Fitting a nanobody to an acidic face of ferredoxin

A surface crowded with glutamates is an awkward thing to bind. Carboxylates are well solvated, so a binder that covers them has to compensate for the water it displaces. This site, on a ferredoxin from Pseudomonadota, spread its acidic side chains across a short helix and neighbouring strands and loops, among a few arginines, glutamines and nonpolar residues.

The target sequence: MIEVTFVTNDGKTVQAPENSNLLRVSLREQGGIPFKCGGGICGTCRCRIEEGQEHTDPVKKKEKNHLSEEDIEQGYRLACQTFLLGNVKVAWG

The starting nanobody: QLQLVESGGGLVQAGGSMRLSCAASRNIRNFEVGWHRQAPGKQRELVAKIRHERPDYADSVKGRFTISRDNTKNTVYLQMNSLKVEDTAVYYCAAYSYLLRKAYWGQGTQVTVSS

Structure prediction before any mutation:
Amino acid sequence: MIEVTFVTNDGKTVQAPENSNLLRVSLREQGGIPFKCGGGICGTCRCRIEEGQEHTDPVKKKEKNHLSEEDIEQGYRLACQTFLLGNVKVAWG
Amino acid sequence: QLQLVESGGGLVQAGGSMRLSCAASRNIRNFEVGWHRQAPGKQRELVAKIRHERPDYADSVKGRFTISRDNTKNTVYLQMNSLKVEDTAVYYCAAYSYLLRKAYWGQGTQVTVSS
């Protein structure tokens, strides 16, 4: 089990299996990450990984359609494209 | 793209102290940042790194060097005390983005320790 902290939702902290999709965890646990499509097309699930960036899978090509290199440098990912291999803290907005 | 500029190098006598600075062109809060050095004829080696306020040091500098950062100034520091002649090298600032799997390097600053 890994720990996911939704910083923007008053630090709500939940447990999830390893290799869980970040958006799916947020939906299941009422984490609060915004979304529209869930497929990486619209960019609505933009979030910032404040801790645990090394615990995520590689950034995907679809994400670069919505995120600049500078955005990714600053920790932004699309939650719908992000899989969690360890503990993370995420924010949005 | 992210740029790193080292400063603070120069000539110092053995036993002395020196502080290196690395100014970043953008916020580096989310990077693993550190210092490497390369002596003439040798391979570049890690000296110190810091991520999430957790420092890590090469054995050869433990207890003598301290890495720190000031995220409000986008700056990383290396405080070097009890300097030895073998610390003579070009010192490079590096920043690594885990999300991009990409390292950024400065141009280096010369540190020369004389006996």
């Amino acid at each position: 089990m890994i720990e996911v902290t939704f910083v923007t939702n008053d630090g709500k902290t939940v447990q999830a299996p390893e290799n869980s999709n970040l958006l799916r965890v947020s939906l299941r646990e009422q984490g609060g990450i915004p979304f529209k499509c869930g497929g990486g097309i619209c960019g609505t699930c933009r979030c910032r990984i404040e801790e645990g960036q090394e615990h995520t899978d590689p950034v995907k090509k679809k994400e670069k359609n919505h995120l600049s290199e500078e955005d990714i440098e600053q920790g932004y990912r699309l939650a719908c494209q992000t899989f969690l291999l360890g503990n993370v803290k995420v924010a949005w907005g | 793209q992210l740029q790193l500029v080292e400063s603070g190098g120069g000539l110092v006598q053995a036993g002395g102290s020196m502080r290196l600075s690395c100014a970043a062109s953008r916020n580096i809060r989310n990077f693993e940042v550190g210092w490497h050095r390369q002596a003439p004829g040798k391979q570049r080696e890690l000296v110190a790194k810091i991520r999430h306020e957790r420092p890590d040091y090469a054995d050869s500098v433990k207890g003598r060097f301290t890495i720190s950062r000031d995220n409000t100034k986008n700056t990383v520091y290396l405080q070097m005390n009890s300097l030895k002649v073998e610390d003579t090298a070009v010192y490079y600032c590096a920043a690594y983005s885990y999300l991009l799997r990409k390292a950024y390097w400065g141009q280096g600053t010369q540190v020369t320790v004389s006996s």

All structures and binding effects here were predicted by computation, not measured in a laboratory. Numbering runs sequentially along each chain, without an antibody scheme. Each round mutated the current lead, meaning the best nanobody so far.

Round 1 made S97->N in CDR3, which was predicted to stabilize the complex. The serine had only grazed target E73, whereas asparagine hydrogen-bonded to that residue's backbone, probably thanks to its longer reach. This variant became the current lead.

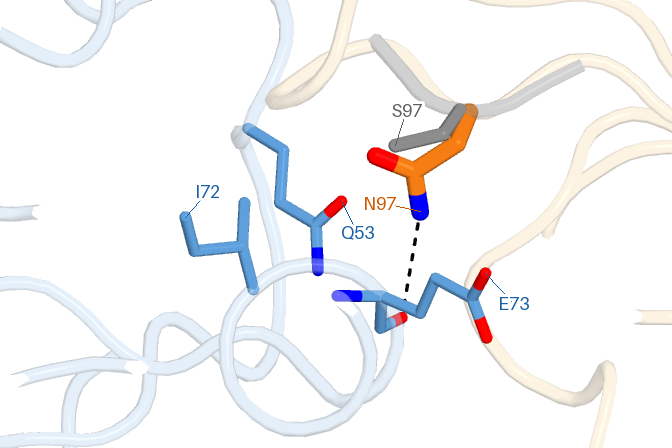
S97->N near target Q53, I72 and E73, with the old side chain gray, the new one orange and target residues blue. These views use one predicted model apiece and draw its polar contacts as dashes; the description keeps to bonds found in a majority of the models.

In round 2, L99->N in CDR3 was predicted to destabilize the complex. Leucine had nestled against target Q53, I72, G75 and R77. Asparagine kept those neighbours and added hydrogen bonds to the target backbone at I72 and Y76, but these may not have repaid the cost of dehydrating an amide. Leucine stayed.

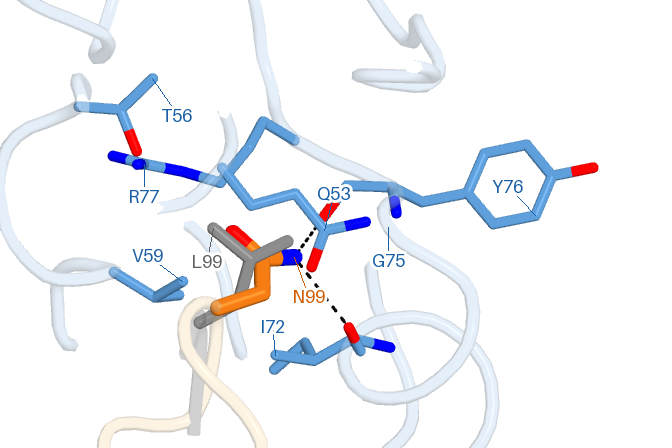
L99->N among target Q53, I72, G75, Y76 and R77.

Round 3 tried L99->Y, and the predicted destabilization was large. The variant could not be placed reliably on the target and was dropped. The ring may have been too bulky for the space leucine filled.

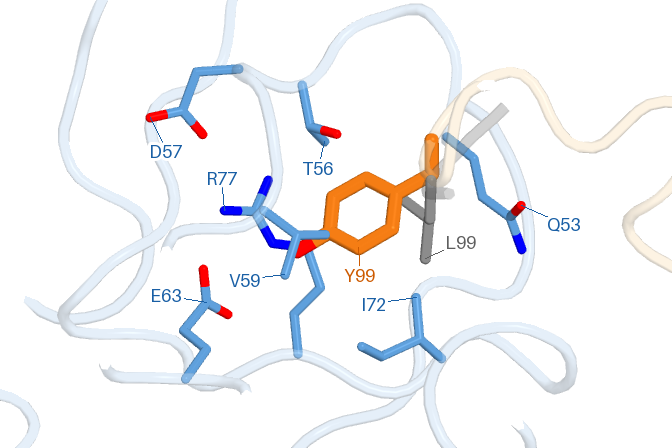
L99->Y laid onto the earlier pose, near target Q53, I72 and R77.

L99->Q, in round 4, was predicted to make the complex less stable. Glutamine still touched target Q53, but traded I72, G75 and R77 for hydrogen bonds to T56 and the backbone of V59. These seemed a poor substitute for leucine's packing, and the lead stood.

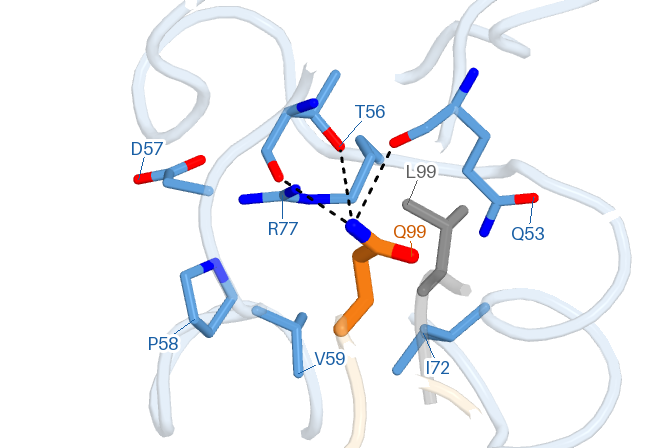
L99->Q near target Q53, T56 and V59.

Round 5 made Y104->F in CDR3 and left predicted stability about the same. Removing the hydroxyl cost a hydrogen bond to target E73 and left the ring with only a glancing contact, suggesting that the bond was worth little. The lead kept tyrosine.

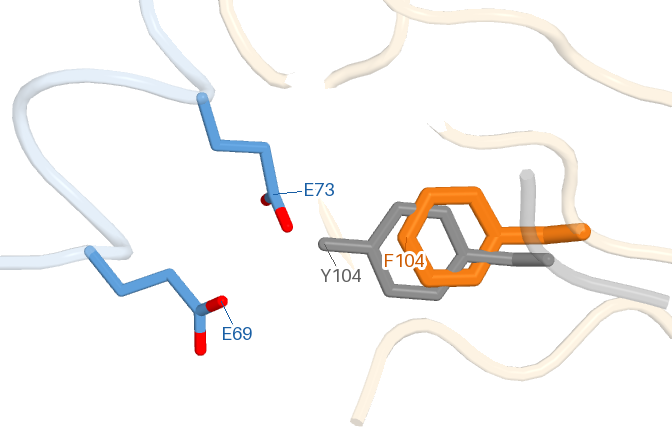
Y104->F beside target E69 and E73.

Round 6 combined N97->H + K102->N in CDR3, a pair predicted to destabilize the complex severely. In the lead, N97 bonded to the backbone of target E73 and K102 formed a salt bridge with target E69. Disturbing either could have mattered, but the variant gave no trustworthy binding geometry to inspect. Neither mutation was kept.

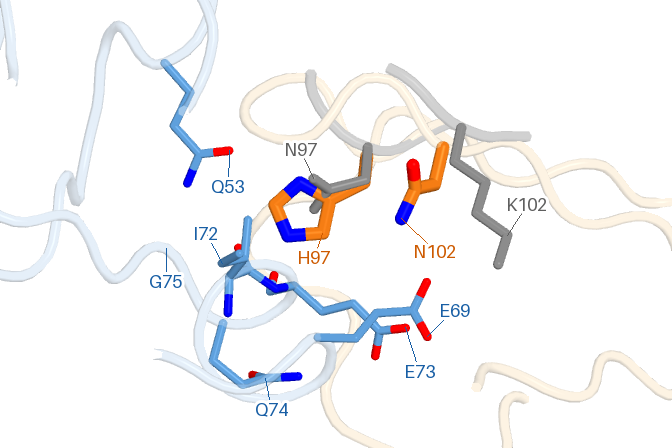
N97->H + K102->N laid onto the earlier pose, near target E69 and E73.

Round 7 combined N30->Y + Y104->R, a pair predicted to stabilize the complex. In CDR1, N30 had touched target Q53 and bonded to the backbone of Q74. Tyrosine instead lay against target R48, E50 and Q74 and hydrogen-bonded to R48. In CDR3, arginine replaced the hydrogen bond to target E73 with a salt bridge to E69. Broader packing, charge pairing or both could explain the gain, and both mutations entered the current lead.

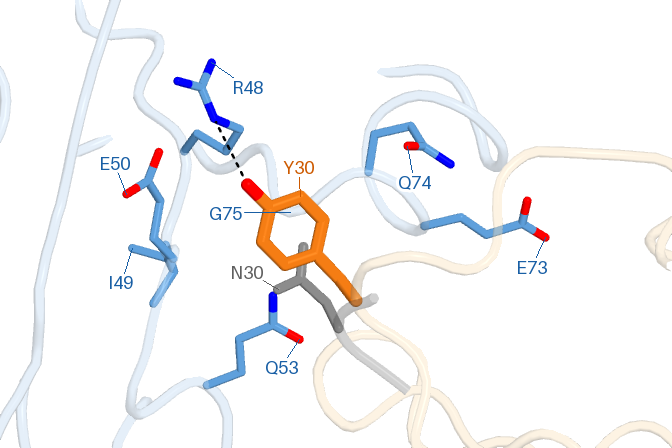
N30->Y near target R48, E50, Q53 and Q74.

With N97->E + Y98->N in CDR3, round 8 brought a steep drop in predicted stability and was rejected. No dependable complex emerged. Glutamate may have been repelled by target E73, whose backbone the asparagine had bonded to, while the second mutation removed a ring that had rested on target Q53 and E54. Their effects could not be separated.

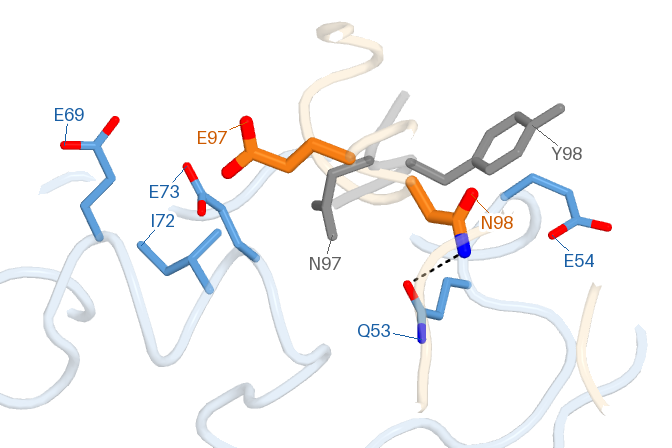
N97->E + Y98->N near target Q53, E54 and E73.

Round 9, R51->L + L99->H, was predicted to destabilize the complex. In CDR2, a salt bridge to target E54 became simple packing. Histidine kept target Q53 and R77 but left I72 and G75 for I49, T56 and the V59 backbone, and binder N97 lost its hydrogen bond. Earlier rounds made the loss of L99 a plausible cause, though the pair could not prove it. The lead was unchanged.

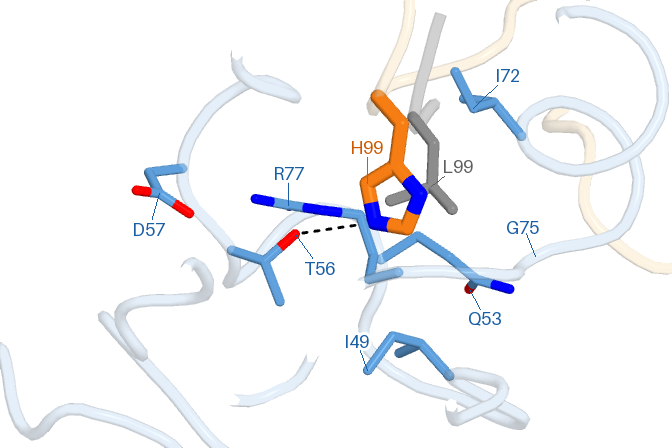
L99->H among target I49, Q53, T56, I72 and R77.

In round 10, L100->I in CDR3 made no appreciable difference to predicted stability. Isoleucine retained packing against target I72 and E73 and gave up E69, a contact that seemed dispensable at this position. Leucine remained.

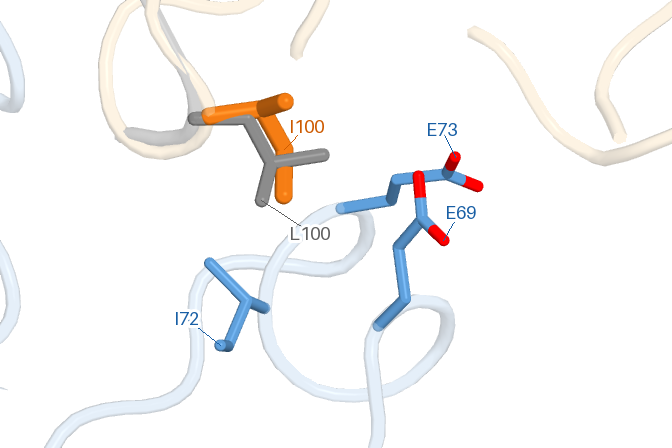
L100->I beside target E69, I72 and E73.

Round 11 paired Y98->F + R101->D in CDR3, and the complex was predicted to be less stable. Phenylalanine preserved the packing against target Q53 and E54, while aspartate lost arginine's hydrogen bond to the target T56 backbone and found no lasting partner. That cast suspicion on the charge reversal without isolating it. Both were discarded.

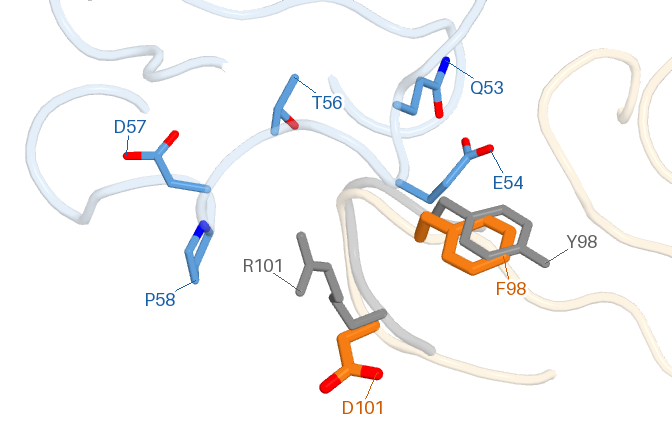
Y98->F + R101->D near target Q53, E54, T56 and D57.

R26->Y in CDR1, tested in round 12, was predicted to leave stability much as it was. Both side chains leaned on target E70, and a hydrogen bond replaced the salt bridge to E73. Binder R104 picked up a bridge to that glutamate, perhaps compensating. The lead retained R26.

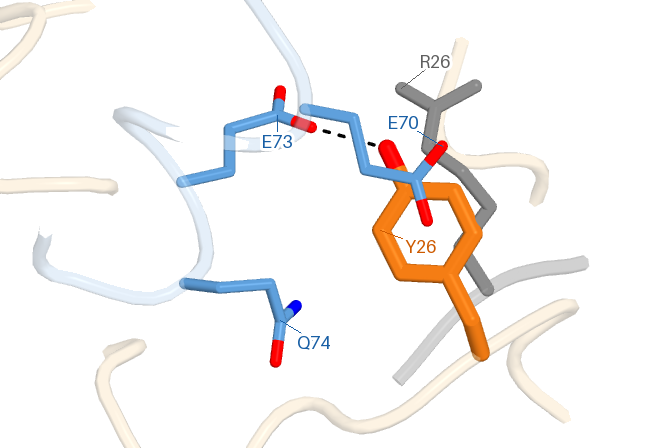
R26->Y beside target E70, E73 and Q74.

Round 13 made Y30->D, which was predicted to destabilize the complex sharply. Aspartate formed a salt bridge with target R48 and a hydrogen bond with Q53, but the ring's packing against R48, E50 and Q74 disappeared. Binder N27 and R101 also lost hydrogen bonds. A new charge pair apparently could not replace the broad aromatic contact, so tyrosine stayed.

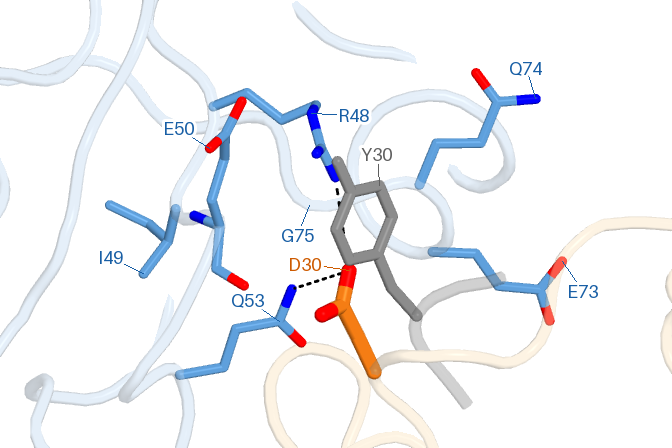
Y30->D near target R48, E50, Q53 and Q74.

In round 14, L99->I lowered the predicted stability of the complex and was set aside. Isoleucine touched the same target residues, Q53, I72, G75 and R77, so the contacts did not explain the loss. Branching closer to the backbone may have fitted less comfortably.

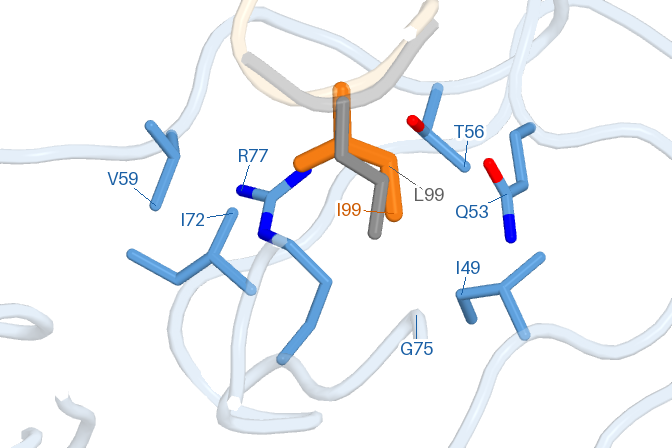
L99->I among target Q53, I72, G75 and R77.

Round 15 tried Y98->R, with strong destabilization predicted. Although a positive charge might seem suited to target E54, the variant had no reliable bound arrangement. The flat ring against target Q53 and E54 probably supplied something a flexible cation could not, and it was retained.

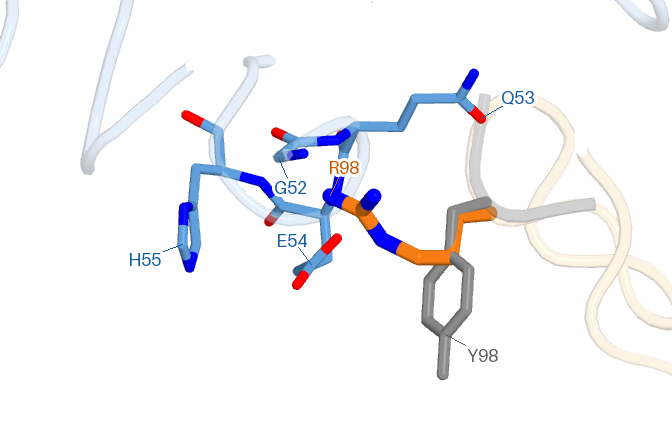
Y98->R laid onto the earlier pose, near target Q53 and E54.

F31->M in CDR1, in round 16, was predicted to destabilize the complex heavily. Methionine still rested on target E73, but the salt bridges from binder R26 to target E73 and binder R104 to target E69 vanished, as did the hydrogen bond from binder R101. New contacts elsewhere did not offset this. The rigid phenyl ring, which may have steadied the surrounding interface, stayed.

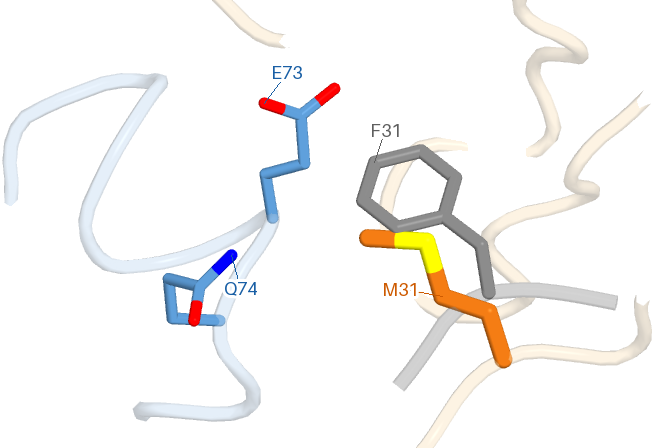
F31->M beside target E73 and Q74.

Round 17 made R51->F, and predicted stability held about level. Packing against target E54 replaced the salt bridge, apparently an even trade. Exposed charge pairs often contribute little because water competes for both partners. The lead did not change.

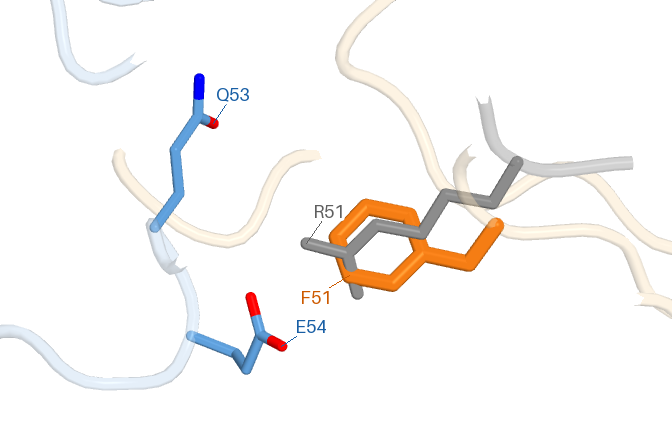
R51->F beside target Q53 and E54.

Round 18 repeated L99->N on the newer lead, and it was again predicted to destabilize the complex. Asparagine kept leucine's neighbours, bonded to the target backbone at I72 and Y76, and added a backbone hydrogen bond to target Q53. Even so, a nonpolar side chain seemed to suit this spot better, and leucine was kept.

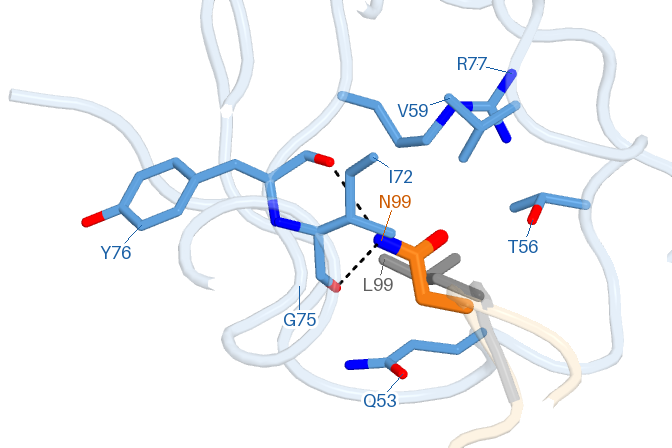
L99->N near target Q53, I72, Y76 and R77.

In round 19, R51->Y was predicted to stabilize the complex. In place of the salt bridge, tyrosine both lay against target E54 and hydrogen-bonded to it, although binder N97 lost its bond to the target E73 backbone. Since phenylalanine had only matched arginine, the hydroxyl likely made the difference. The mutation joined the lead.

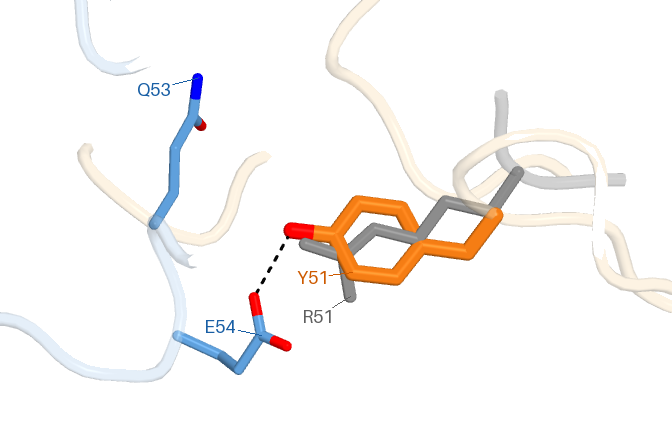
R51->Y beside target Q53 and E54.

The best design overall carried N30->Y + R51->Y + S97->N + Y104->R. It was predicted to form a far more stable complex than the starting nanobody, with a confidently modelled interface.

Its sequence: QLQLVESGGGLVQAGGSMRLSCAASRNIRYFEVGWHRQAPGKQRELVAKIYHERPDYADSVKGRFTISRDNTKNTVYLQMNSLKVEDTAVYYCAAYNYLLRKARWGQGTQVTVSS

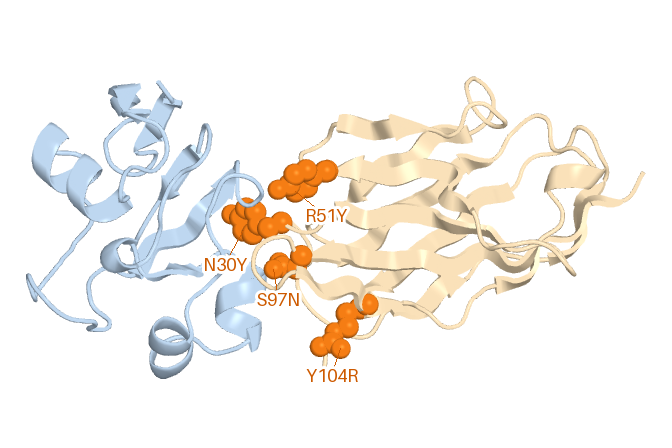
The final complex, with the target pale blue, the binder pale orange and side chains that differ from the start as orange spheres.

For this target, the predictions favored shape-matched packing supported by polar contacts. Binder position 99 called for leucine against target Q53, I72, G75 and R77, where even isoleucine fell short. Aromatic rings were preferred at binder Y30 against target R48, E50 and Q74, at binder F31 against target E73, and at binder Y98 against target Q53 and E54. Position 51 did best with a ring that could also hydrogen-bond to target E54. Asparagine beat serine at 97, although its hydrogen bond did not persist in the final model.

Around these, the favored design placed K102 and R104 near target E69 and R101 against the target T56 backbone, though none of those basic residues was tested alone. Binder positions 26 and 100 tolerated the substitutions tried. The predictions argued against polar or bulky replacements for L99 and against removing the rings at 30, 31 or 98, and every variant that added an acidic residue fared worse. Where well-fitted packing was traded for extra hydrogen bonds or a salt bridge at positions 30 and 99, they favored the packing.